# Editing a nanobody against a streptococcal nuclease domain

The target was a Phage-Barnase-EndoU-ColicinE5/D-RelE like nuclease 3 domain-containing protein from Streptococcus, possibly represented here by just one domain. Its site combined helix, strand and loop residues. All structures and binding changes below are a model's predictions, not experimental observations.

Target sequence: MQKVTEVGKFSQEIITEFGLSYNENDPIILAKNRKKHMLKRHGDEFADFEKTYSQIPDILTTPDYVGLHPDGKSLQFVKLLEENTLVAVRLDPKNGSVRTMYPLTDNKLKNYLDAKRMRKM

Starting nanobody (VHH): QVQLQESGGGLVQPGGSLRLSCAASGSVSSILSMGWYRQAPGKQREQVATIQSNGIIGYADSVKGRFTISRDNAKNTVYLQMNSLKPEDTAVYYCNAISWNEAEGYRPSWGQGTQVTVSS

Modelled complex:
Amino acid sequence: MQKVTEVGKFSQEIITEFGLSYNENDPIILAKNRKKHMLKRHGDEFADFEKTYSQIPDILTTPDYVGLHPDGKSLQFVKLLEENTLVAVRLDPKNGSVRTMYPLTDNKLKNYLDAKRMRKM
Amino acid sequence: QVQLQESGGGLVQPGGSLRLSCAASGSVSSILSMGWYRQAPGKQREQVATIQSNGIIGYADSVKGRFTISRDNAKNTVYLQMNSLKPEDTAVYYCNAISWNEAEGYRPSWGQGTQVTVSS
């Protein structure tokens, strides 16, 4: 059985900023099978994947930057950590769903900011 | 830029219905979300209903089951069907759009508002 965990909530600030169709405190969930996908695709990119994975709730609760992907389908949460990290959240009808995470180089973060893809929180 | 024009407000008795319209013009292909907010005198503006470009629709708890948002993509227009109106629904209703493009980044746009008054 696939288990999901609530790892974050939509704040009113983010809902209003990006015009989202949620209520304050609607959940952001993470399914256990997503850890395997993240580890397979991005595990080698982190110095300590398990540490950063455990920080997903902090990244979602107190992000440094948030952006709505220009395709309108996902939010991207960025937190400045020892390894700057992006967590991608798909916008589902009743909740957000964590899809992936990956580290950001300084240059890649700068590129997102220059492209106006992110709001500072 | 995106320009928004609301219409359809008015005076209605409790239990009545109104349909609001919001027509978008300008850079309409850049719109990621449209919705309705309302503000009663002395209160803060509150979200009523939204429809995202990916089709997700949401409602404030106070209007669920009574209000329906819909979109006509060919006309770049969103509608708010308001049924079973209550005096508490009295407010100025504002259309809102959130857009993004590479030149400007994220931008909100607001209509001028349309008054809805629910009174005996």

Numbering runs sequentially along each chain, rather than by an antibody scheme. At the start, the nanobody's CDR2 lay against target L20, S21 and L91–P93, while CDR3 met target F18, L68, P70 and the K116–R119 loop. Each candidate edited the baseline, the best design up to that point. Edited positions always belong to the binder.

## E102P

E102P made the nanobody more likely to bind, by the model, and became the baseline. In CDR3, E102 had only grazed target K116, and proline lightly touched target A115 as well. Binder Y106 gained a hydrogen bond to the backbone of target R117. Proline restricts backbone motion, so it may have steadied the loop.

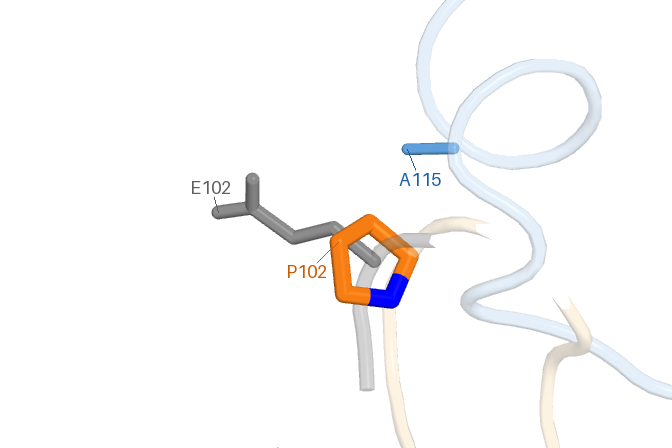
E102P beside target A115, with the old side chain gray, the new one orange and target residues blue. Here and below, any dashes link polar atoms that lie close in one sampled model; the text goes by what most predictions agree on, which may be fewer bonds.

## I56D + G105S

With I56D + G105S, the model rated binding far less likely, and the baseline stayed. In CDR2, I56 had packed against target L91, D92 and P93 and hydrogen-bonded through its backbone to target S21. G105, in CDR3, had skimmed target K116. The candidate could not be placed reliably. Aspartate plausibly suited a largely nonpolar patch beside an acidic residue poorly, but the two edits were not separated.

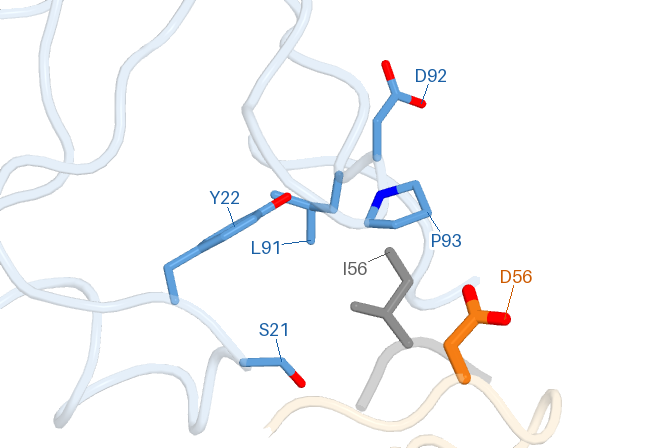
I56D with target S21, Y22 and L91–P93.

## I56D + G58S + Y106H

I56D + G58S + Y106H was also much less likely to bind, by the model, and was dropped. No dependable binding mode emerged. Besides replacing I56, it changed G58, a CDR2 residue just touching target S21, and shrank the Y106 ring. That CDR3 tyrosine had rested against target F18, L68, R117 and R119 and hydrogen-bonded to the L68 and R117 backbones. Histidine might not span that surface, though I56D was again a suspect.

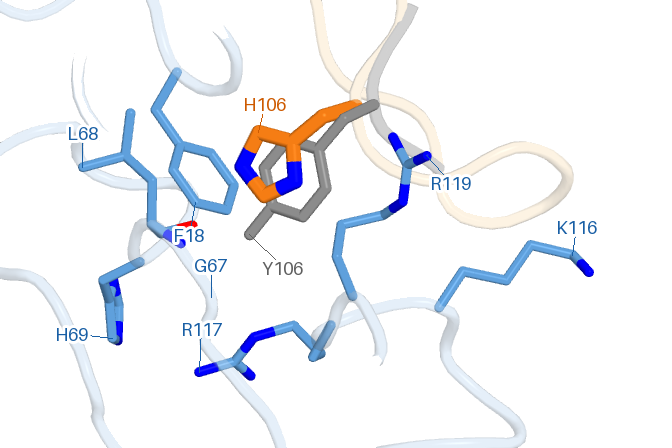
Y106H laid onto the earlier design's pose, near target F18, L68, R117 and R119.

## Q52M + W100Y

Q52M + W100Y raised the modelled likelihood of binding, and both edits were carried forward. In CDR2, methionine kept glutamine's packing on target L20 and S21 but gave up the hydrogen bond to the S21 backbone. In CDR3, tyrosine lay against target P70 and R117 as tryptophan had, while its hydrogen bond went to the backbone of target A115 instead of K116.

Binder L32 lost contact with target P70, and binder Y106 lost its bond to target R117. Methionine may have suited the leucine better, but neither edit could be credited alone.

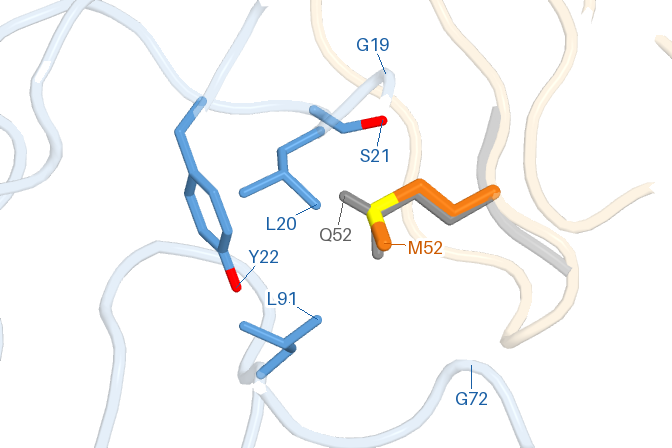
Q52M near target L20, S21 and L91.

## Y100N + P102Y + Y106L

The model judged Y100N + P102Y + Y106L far less likely to bind, so the baseline held. These CDR3 edits left the binder's position uncertain. They removed the rings covering target P70, R117, F18 and L68, along with the proline bordering target D114–K116. Neither asparagine nor leucine offers tyrosine's broad face and distant hydroxyl, which may explain the result.

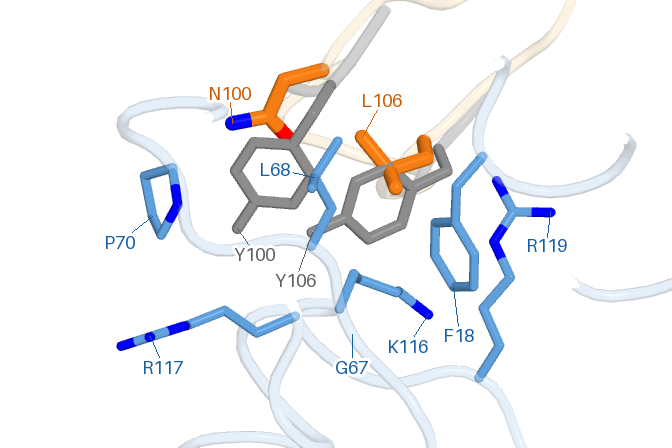
Y106L and Y100N with target F18, L68, P70 and R117.

## T50G + A103W

T50G + A103W was less likely to bind, by the model, and was set aside. In CDR2, glycine retained the backbone hydrogen bond to target S21 but lost threonine's side-chain bond and packing there. A further backbone bond to that serine shifted from binder I56 to I51. In CDR3, W103 only brushed target K116, as alanine had. The lost threonine contacts seemed the likelier cause.

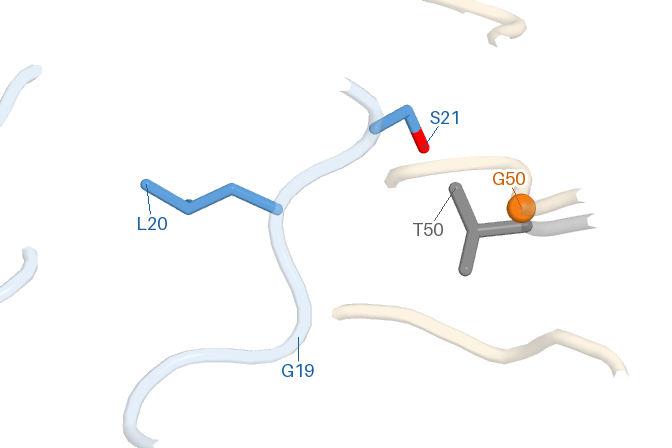
T50G next to target G19, L20 and S21.

## I98F

I98F lowered the predicted chance of binding and was not adopted. This CDR3 position had packed on target F18, and phenylalanine extended to target G19. However, binder S33 stopped packing on G19, and binder T50 on target S21. In this setting, the larger ring may have gained room at its neighbors' expense.

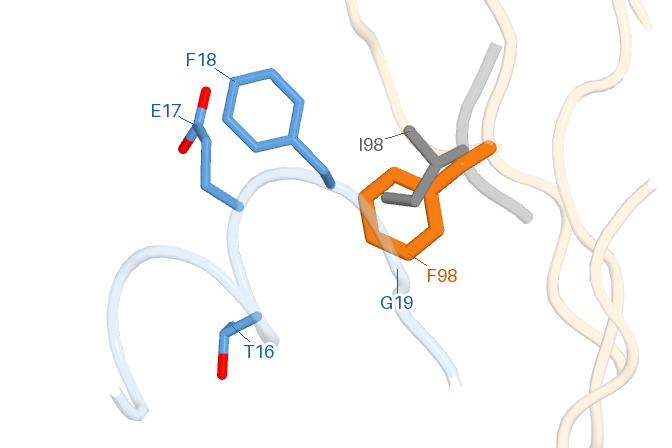
I98F alongside target T16–G19.

## I57Q

I57Q left binding about as likely as before, by the model, and the baseline stood. Both CDR2 side chains made only glancing contact with target S21. Binder M52 picked up packing on target L91, while binder T50 lost its packing on S21. The position appeared peripheral enough to accept a polar residue.

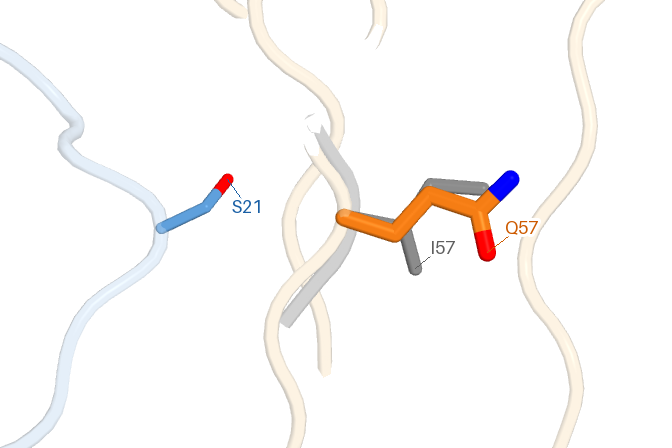
I57Q near target S21.

## G105E

G105E made binding far less likely in the model and was discarded. Glutamate packed against target K116, which glycine had scarcely reached, so the contacts did not explain the drop. CDR3 may need glycine's backbone freedom here, an idea consistent with the earlier candidate containing G105S.

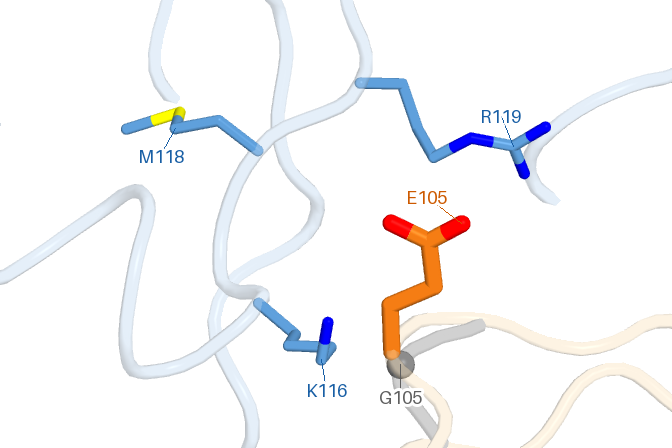
G105E with target K116, M118 and R119.

## N54T

N54T was more likely to bind, by the model, and took over as the baseline. In CDR2, asparagine had loosely touched target G72, K73 and L91, whereas threonine settled against G72 and K73. Its compact, branched side chain may have fitted better against the glycine backbone and the nonpolar stem of the lysine.

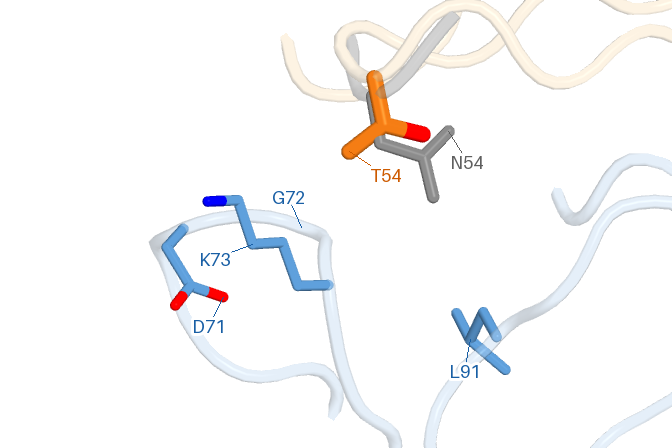
N54T beside target D71, G72, K73 and L91.

## N101T

The predicted likelihood of binding was essentially unchanged by N101T, which was not retained. Neither residue at this CDR3 position contacted the target consistently. Binder I56 lost its packing on target P93, with no evident cost.

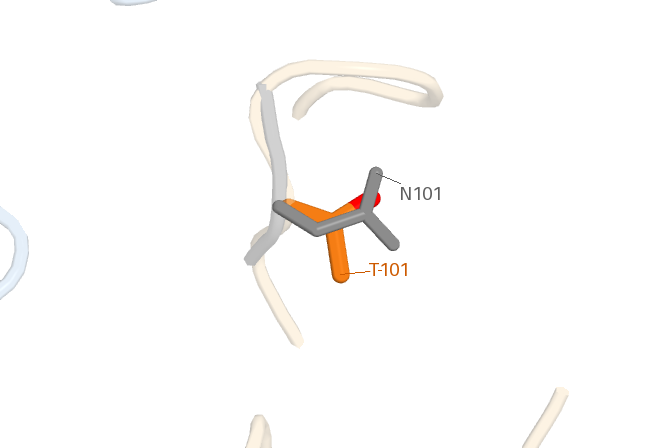
N101T, with no target residue close enough to be drawn.

## I56T

By the model, I56T was far less likely to bind, and isoleucine stayed. The candidate had no trustworthy placement on the target. Threonine keeps isoleucine's branching but is shorter and polar. Together with both aspartate candidates, this suggested that target L91–P93 called for a sizeable hydrophobic side chain.

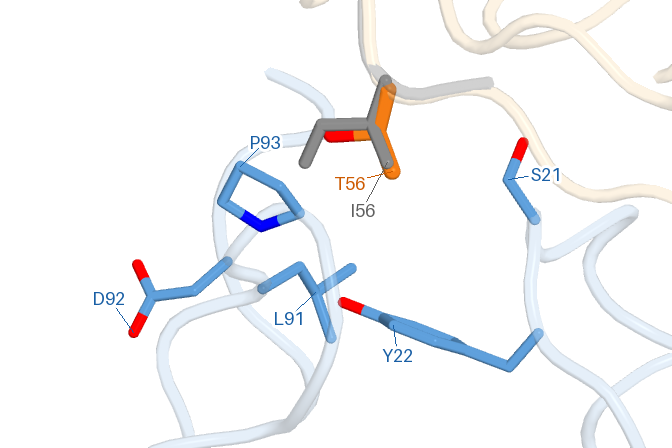
I56T laid onto the earlier design's pose, by target S21, Y22 and L91–P93.

## A103V

A103V made no appreciable difference to the modelled chance of binding, so alanine remained. Valine, like alanine, only skirted target K116, and binder I56 again lost its packing on target P93. The extra nonpolar bulk apparently found little to cover.

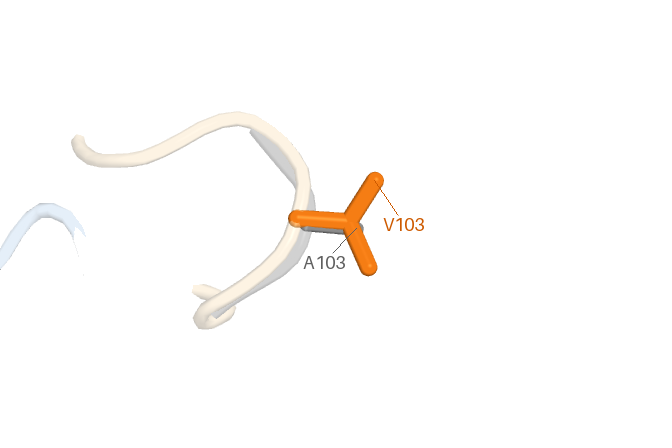
A103V, with no target residue near enough to appear.

## T50L + T54P + G105R

T50L + T54P + G105R sharply reduced the predicted likelihood of binding and was dropped. The model could not settle on a bound arrangement. The edits replaced the threonines against target S21 and G72–K73, and put a positive charge near target K116. Leucine could have crowded the serine, proline could have bent CDR2, or losing G105 could have been enough.

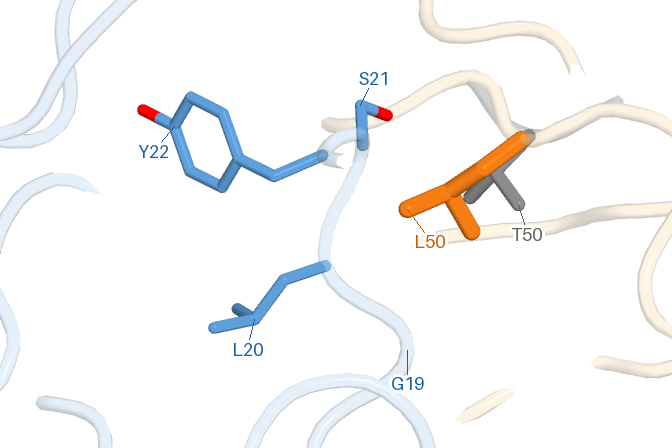
T50L laid onto the earlier design's pose, next to target G19–Y22.

## I98F + A103E + P108H

I98F + A103E + P108H was more likely to bind, by the model, and became the baseline. F98 now packed on target E17, F18, G19 and L68, where isoleucine had met only F18. Position 103 went from brushing target K116 to hydrogen-bonding with it through the binder's backbone. H108 hydrogen-bonded to the backbones of target T16 and E17, whereas proline had made no lasting contact. Binder Y106 added packing on target G67, and binder S33 lost packing on G19.

I98F alone had been unfavorable on an earlier baseline, so the ring's value may depend on its surroundings. No candidate isolated A103E or P108H.

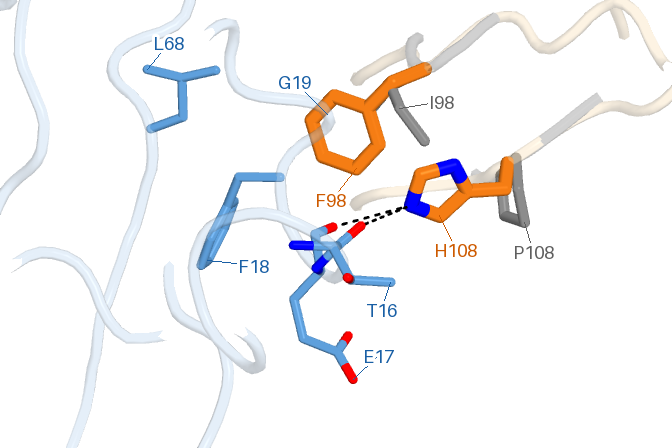
I98F and P108H with target T16–G19 and L68.

## The resulting design

The best design carried Q52M + N54T + I98F + W100Y + E102P + A103E + P108H. By the model, it was far more likely to bind than the starting nanobody, and its interface was predicted with confidence.

Final sequence: QVQLQESGGGLVQPGGSLRLSCAASGSVSSILSMGWYRQAPGKQREQVATIMSTGIIGYADSVKGRFTISRDNAKNTVYLQMNSLKPEDTAVYYCNAFSYNPEEGYRHSWGQGTQVTVSS

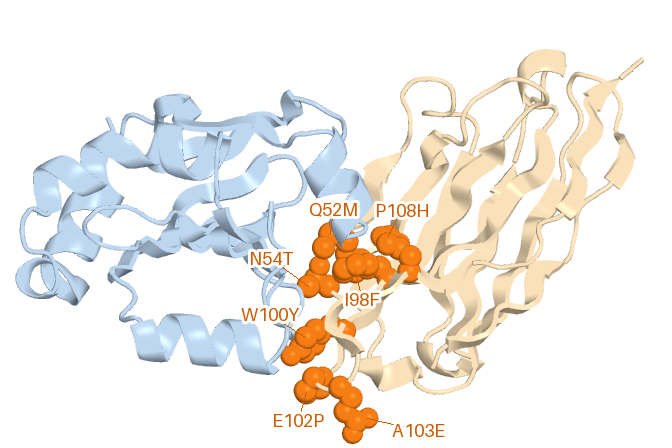
The whole final complex, with the target pale blue, the binder pale orange and side chains that differ from the start as orange spheres.

## What this target wants

In CDR2, the predictions favored hydrophobic I56 against target L91–P93 and compact T54 against target K73. The best design also held target L20 and S21 with T50 and M52, while binder S33 and Q47 hydrogen-bonded to the target's G19–L20 backbone.

In CDR3, they favored P102, G105 and aromatic cover, with Y100 on target P70 and R117 and Y106 on target F18, L68 and R117. F98, E103 and H108 were favored as a set, with the histidine bonding to target backbone.

The predictions argued most directly against a small polar residue at binder position 56, replacing G105, and adding F98 alone. Replacing T50 or the two tyrosines fared poorly too, though only alongside other edits. I57Q, N101T and A103V offered no predicted advantage.